Side-chain replacements in a minibinder against a Spo0A C-terminal domain protein

The target was the sporulation initiation factor Spo0A C-terminal domain-containing protein from Lachnospiraceae.

Target sequence: MHNETGKKVEQMVSHMMLDMGVPAHLKGYRYVRSAVLIAEEDMKVVGSVTKLLYPEIAKQYNTTDCKVERAIRNAIEISWERGNKETFERLFGYCVKSGQGRPTNSEYIAAIADTIRIQMSCS

Starting binder sequence: MRKEVLDLKKRLDDKMKEIYEESPELYKEVMKELEKNGGVSLKEAIAEILADPDESDDERIISLKAELLRLKRMAKIVKKRMAQ

In silico complex, binder last:
Amino acid sequence: MHNETGKKVEQMVSHMMLDMGVPAHLKGYRYVRSAVLIAEEDMKVVGSVTKLLYPEIAKQYNTTDCKVERAIRNAIEISWERGNKETFERLFGYCVKSGQGRPTNSEYIAAIADTIRIQMSCS
Amino acid sequence: MRKEVLDLKKRLDDKMKEIYEESPELYKEVMKELEKNGGVSLKEAIAEILADPDESDDERIISLKAELLRLKRMAKIVKKRMAQ
Repeated sequence: MHNETGKKVEQMVSHMMLDMGVPAHLKGYRYVRSAVLIAEEDMKVVGSVTKLLYPEIAKQYNTTDCKVERAIRNAIEISWERGNKETFERLFGYCVKSGQGRPTNSEYIAAIADTIRIQMSCS
Repeated sequence: MRKEVLDLKKRLDDKMKEIYEESPELYKEVMKELEKNGGVSLKEAIAEILADPDESDDERIISLKAELLRLKRMAKIVKKRMAQ
């Protein structure tokens, strides 16, 4: 994903992550961004994050599945605490309204990836 | 290792103890929920954060704060669920 379309997708993802309050210096920021890029092209990976998504990211960054999972969940926890509530309500409605807790790693990644896929299909 | 890292570790340990003392069944359920989606136990996650040679103390502080937030949030959710 290193063509003009890939750069547009990366910019869209980065903009959404900034809006959701994910600090850009965290390892989890890079992992979530990579996860979204993978999921945007193949949404099936979010159905098997442990077997498909985390190993792919771990390979890309020379780390382990467990470290990837931990870094992503920590980034999401900070995002949920700090981010734009209106944006979260649009993406995760029932989680925000009921106080039921934050989305899982896969739900978070899937929502961003799906939003990107919809925006890209409008061209 | 900076004192703030050690203080956060203690806060996590104290919170886990607080939850257990309130209700061993609450504790059991909270730990179960935290391990969902293929994660290691909370205690293992804390140990990994502290032992990881590739993490700076600043990164450890961020990670431990996130784990404490996560623990507090899950305890509230599970406690409310069990009261119903």

All structures and changes in binding described here were predicted computationally, and none was confirmed by measurement.

(1) The first candidate carried I62->S, which left the predicted stability of the complex about unchanged. I62, in the binder's helix 4, had rested against target L26, and serine kept that contact. Binder E59 also came to lie against L26 and hydrogen-bonded to the backbone of target K27. A large hydrophobic side chain therefore seemed dispensable at position 62. The starting design remained the incumbent, the best design so far.

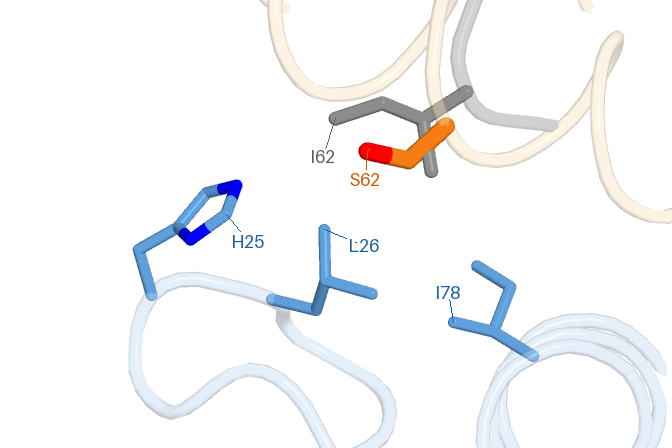
I62->S beside target H25, L26 and I78, with the old side chain gray, the new one orange and target residues blue. These views use one predicted model apiece and draw its polar contacts as dashes; the text goes by what most predictions agree on, which may be fewer bonds.

(2) The binder was altered by R73->E, and its predicted grip loosened greatly. From helix 4, binder R73 had formed a salt bridge with target E77 and lain against target R102 despite their like charges. With glutamate, the binder could not be placed reliably. An acid might have suited R102, but facing E77 it probably turned an attraction into a repulsion. The arginine stayed.

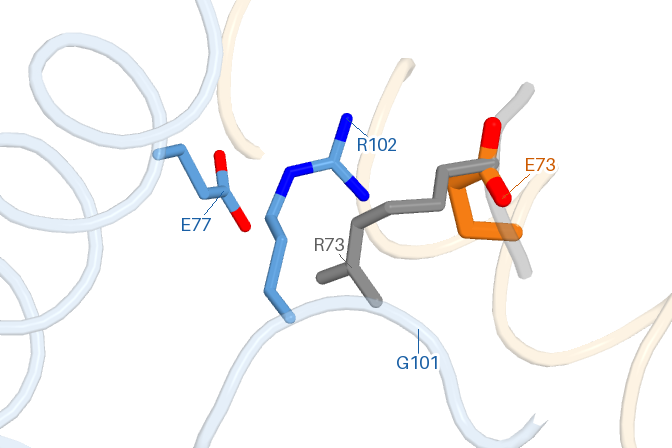
The binder's R73->E replacement with target E77, G101 and R102.

(3) E55->W was predicted to be strongly unfavorable for binding. E55, in the binder loop before helix 4, had paired with target R70, and the candidate had no dependable docking arrangement. Tryptophan removed the negative charge and added a bulky ring, either of which could have been poorly tolerated beside this basic patch. It was dropped.

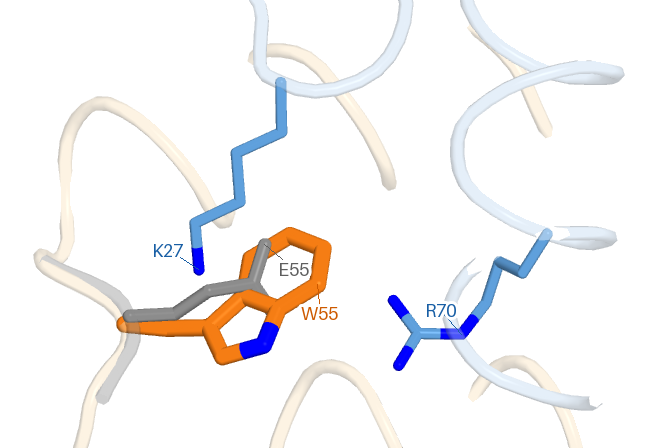
E55->W with target K27 and R70, the candidate superimposed on the earlier design's pose.

(4) When V40->L was applied, computed binding stayed roughly flat. Neither valine nor leucine at this binder loop position made a lasting contact with the target, so the extra carbon apparently had little to act on. A hydrogen bond appeared elsewhere, between binder S63 and target R70, but the incumbent held its place.

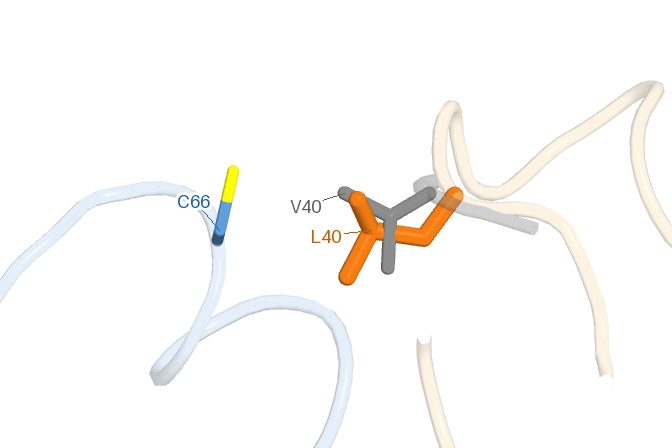
The binder's V40->L replacement with target C66.

(5) E67->D and R73->L together were expected to lower affinity sharply. Both sites lay in helix 4, where binder E67 had bridged to target R73 and binder R73 to target E77. Aspartate kept its charge but shortened the reach, while leucine could form no salt bridge at all. No trustworthy complex emerged, and the pair was rejected without showing how much each replacement had cost.

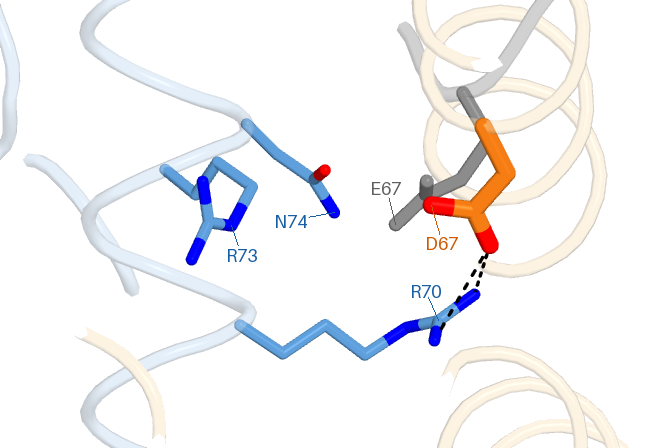
The binder's E67->D replacement with target R70, R73 and N74.

(6) G38->P amounted to a severe downgrade in predicted binding. G38, in the binder's helix 2, had made no persistent target contact, and the candidate's placement was uncertain, so contacts did not explain the loss. Proline restricts the backbone and lacks an amide hydrogen, and it may have distorted this part of the helix. It was not kept.

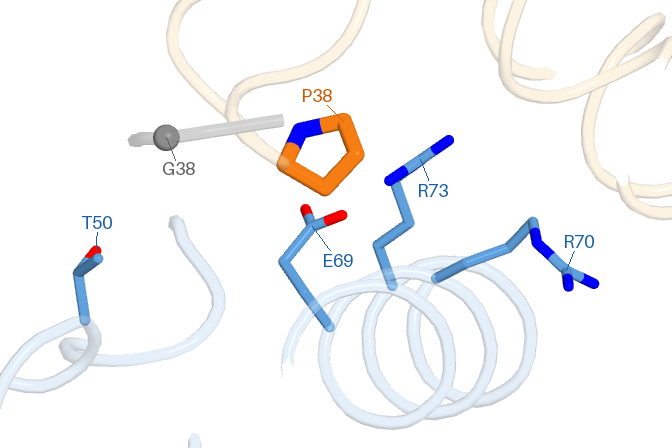
G38->P with target T50, E69, R70 and R73, the candidate overlaid on the earlier design's pose.

(7) L69->K destabilized the modelled complex. L69, in the binder's helix 4, had nestled against target E77 and E81. Lysine might seem a natural partner for those acids, yet the candidate found no well-defined position on the target. The leucine was probably covering the aliphatic stems of the glutamates, a job less suited to a flexible, charged side chain. The incumbent was retained.

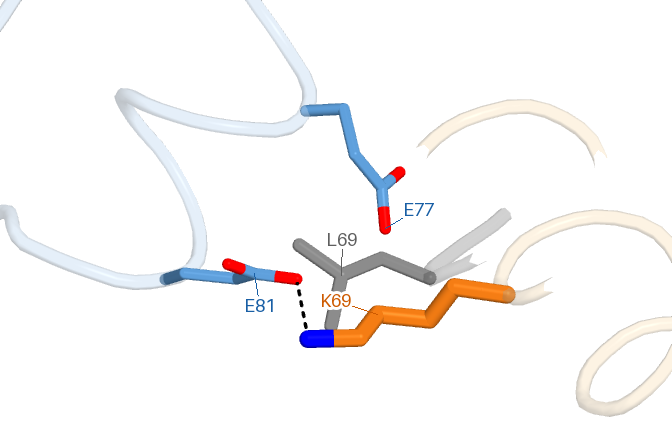
The binder's L69->K replacement with target E77 and E81.

(8) The binder next received E44->Q and I62->A, which tightened its predicted grip. Position 44, in helix 3, had no sustained target contact as either residue. Alanine at 62 still touched target L26, and binder E55 gained a salt bridge with target K27. The smaller, helix-favoring alanine may have let the binder settle better, although neither replacement was tested alone. This candidate became the incumbent.

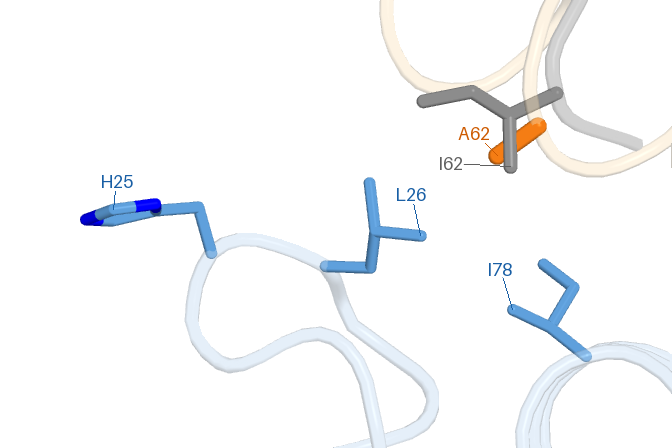
The binder's I62->A replacement with target H25, L26 and I78.

(9) G38->S was favorable for predicted binding. Where glycine had offered no steady contact, serine leaned against target R73, and binder A66 picked up a contact with target E77. Set beside the proline result, this suggested that position 38 could use a small side chain that left the backbone of helix 2 unstrained. S38 joined Q44 and A62 in the new incumbent.

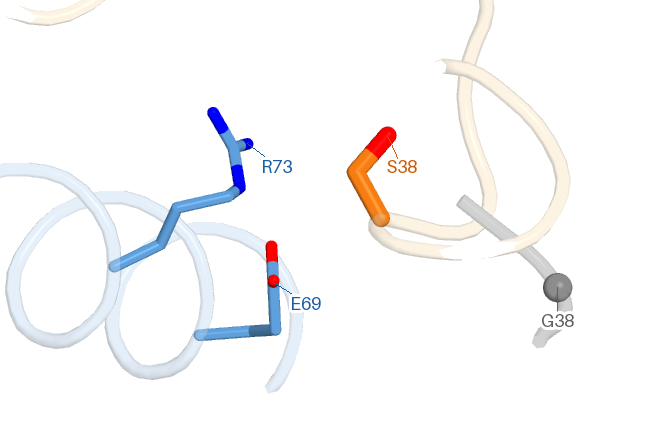
G38->S with target E69 and R73, the previous binder superimposed on the new pose.

(10) With K65->E applied, computed binding stayed about level. K65, in the binder's helix 4, had lacked a regular partner, whereas glutamate formed a salt bridge with target R82. Meanwhile, binder I49 lost its contact with target R70. The gain and the loss may have cancelled, or the bridge may have been worth little after the cost of desolvating its charges. The incumbent did not change.

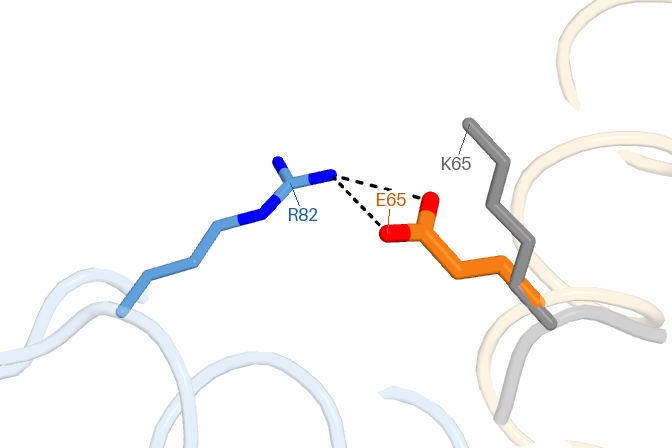
The binder's K65->E replacement with target R82.

(11) N37->G combined with D52->W was expected to reduce affinity greatly. Binder N37, in helix 2, had only grazed target E69, while the loop residue D52 had formed a salt bridge with target K67. The candidate gave no credible bound arrangement and was discarded. Trading that bridge for a bulky ring was a plausible cause, but glycine could also have weakened the helix.

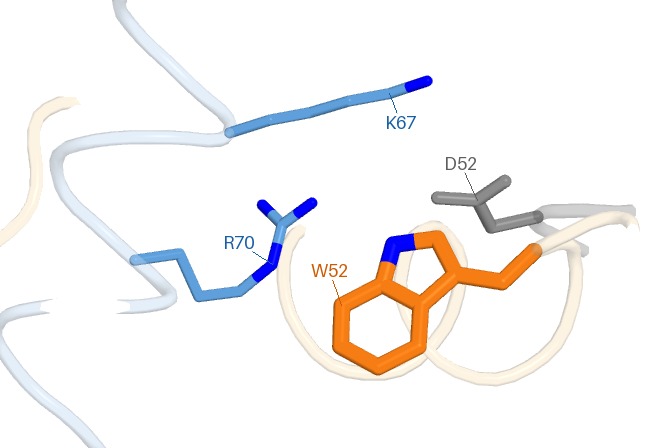
D52->W with target K67 and R70, the candidate overlaid on the earlier design's pose.

(12) E48->D with A66->T was a major downgrade to modelled binding. Binder E48 had reached from helix 3 to pair with target R70, and binder A66, in helix 4, had been tucked against target N74, E77 and I78. The new contacts could not be assigned with confidence. Aspartate may have fallen short of the arginine, or the branched threonine may have crowded a snug site. Neither was carried forward.

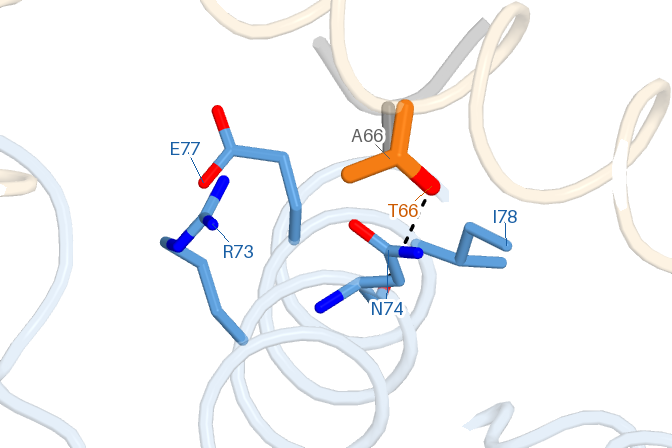
The binder's A66->T replacement with target R73, N74, E77 and I78.

(13) N37->E together with K65->E stabilized the predicted complex. Binder E65 again bridged to target R82, while position 37 gave up its marginal contact with target E69 and found no steady new partner. Since K65->E alone had been neutral on the same incumbent, N37->E evidently mattered, by itself or in combination, though its contacts did not show why. Both replacements entered the incumbent.

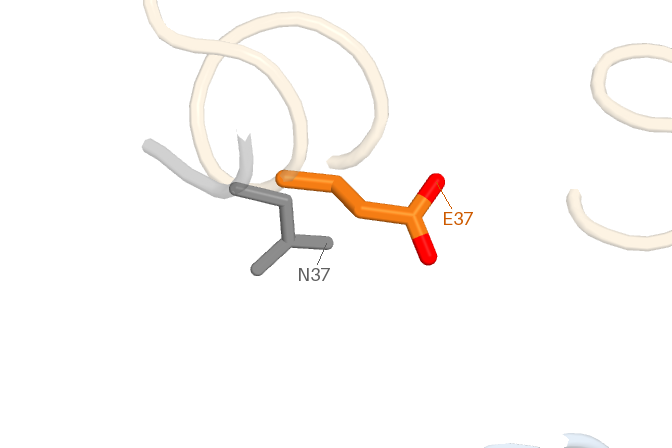
The binder's N37->E replacement, with no target residue near enough to be drawn.

(14) The binder was altered by Y20->K and L42->D, and its predicted grip stayed much as it was. These positions, in helices 1 and 3 respectively, made no stable target contact before or after, which probably explained why such large chemical changes mattered so little. Binder E37 came near the like-charged target E77 without an evident net penalty. The pair was not adopted.

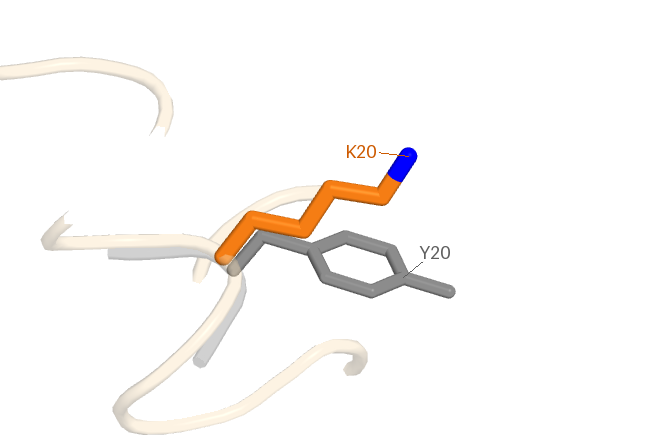
The binder's Y20->K replacement, with no target residue within drawing distance.

(15) L69->Y with R70->Y was highly unfavorable for computed binding. In the incumbent's helix 4, L69 lay against target E81, and binder R70 ran along target R73 and E77. Tyrosine removed the like-charge pairing of binder R70 with target R73, yet the candidate could not be docked reliably. Adjacent aromatic rings were perhaps too bulky for this face, although either could have been responsible. Both were rejected.

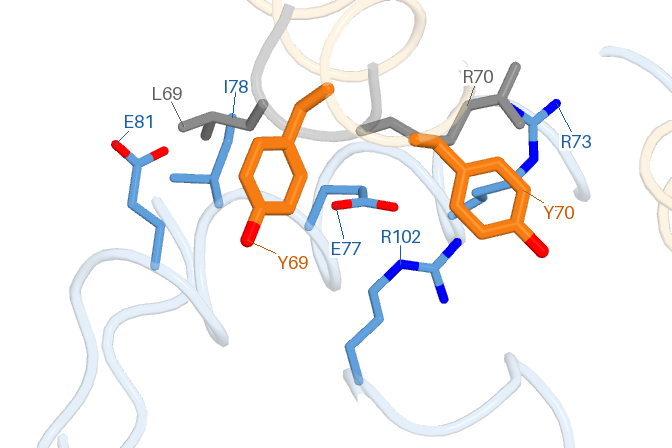
The binder's R70->Y and L69->Y replacements with target R73, E77, I78, E81 and R102.

(16) When S63->M was applied, predicted binding hardly moved. S63, in the binder's helix 4, had hydrogen-bonded to target N74, and methionine instead lay against target R70. This looked like an even exchange of a polar contact for a nonpolar one, and the incumbent kept its serine.

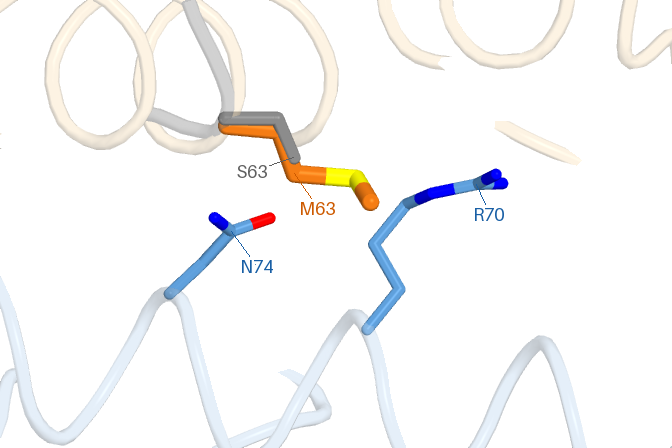
The binder's S63->M replacement with target R70 and N74.

(17) I77->Y was expected to leave affinity essentially intact. I77, late in the binder's helix 4, had touched Q100 in a target loop, and tyrosine spread over both G99 and Q100. There seemed to be room for a ring at this edge of the interface, but little reward for it. The incumbent stood.

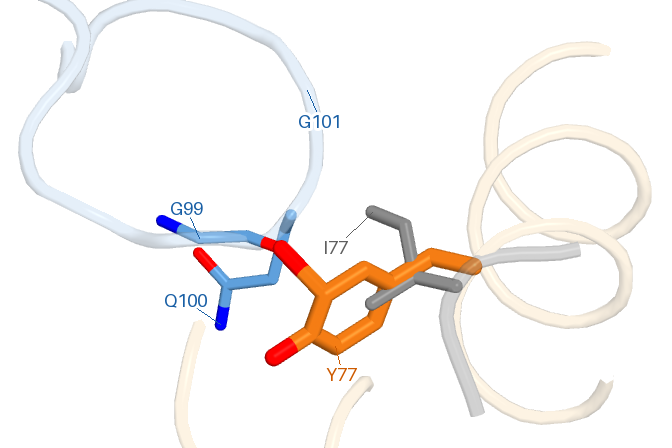
The binder's I77->Y replacement with target G99, Q100 and G101.

(18) E59->K with L69->F came out as a steep downgrade in predicted binding. In helix 4, binder E59 had rested on target L26 and K27 and hydrogen-bonded to the K27 backbone, while binder L69 had contacted target E81. The candidate's binding geometry was unresolved. Lysine could not accept such a hydrogen bond and may have repelled K27, and phenylalanine may have fitted poorly, but the effects were not separated. Neither was kept.

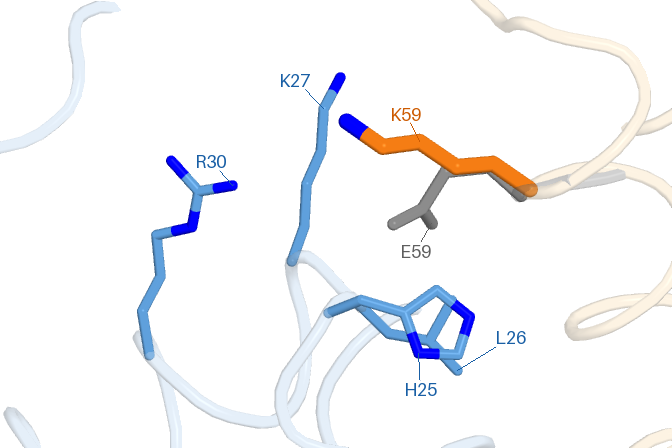
E59->K with target H25, L26, K27 and R30, the candidate superimposed on the earlier design's pose.

The best design overall was candidate 13, which carried N37->E, G38->S, E44->Q, I62->A and K65->E. It was predicted to bind far better than the start, and its interface was modelled with confidence.

Final binder sequence: MRKEVLDLKKRLDDKMKEIYEESPELYKEVMKELEKESGVSLKQAIAEILADPDESDDERIASLEAELLRLKRMAKIVKKRMAQ

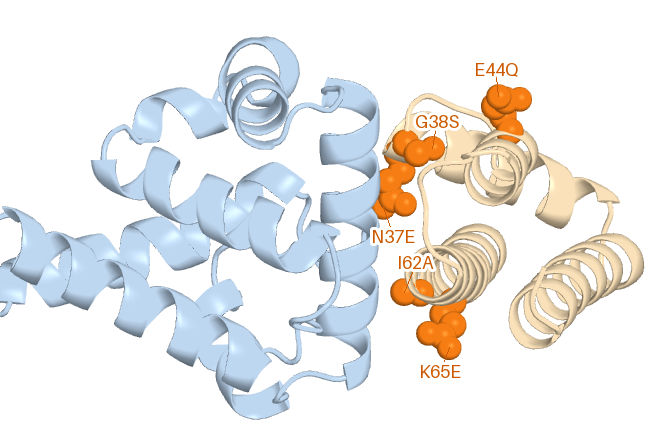
The whole final complex, with the target pale blue, the binder pale orange and side chains that differ from the start as orange spheres.

Against this target, the predictions favored acidic binder residues facing its basic ones: E48 and D52 with target R70, D52 also with K67, E55 with K27, and E67 with target R73. Binder E65 paired with target R82, but improved the design only in the company of E37. The charges ran the other way at binder R73, which bridged to target E77 and hydrogen-bonded to the backbone of target Q100.

Helix 4 carried most of the modelled interface. The favored binder had E59 at the target's K27 backbone, small side chains at 62 against target L26 and at 66 against target N74 and I78, leucine at 69 against target E81, and arginine at 70 along target R73 and E77. In helix 2, serine was preferred at 38, while binder positions 20, 40, 42, 63 and 77 tolerated the replacements tried. The predictions argued against proline at 38, tryptophan at 55, lysine at 69 and charge reversal at 73. On the weaker evidence of paired replacements, they also disfavored shorter acids at 48 and 67, lysine at 59, threonine at 66, and aromatic rings at 52, 69 and 70.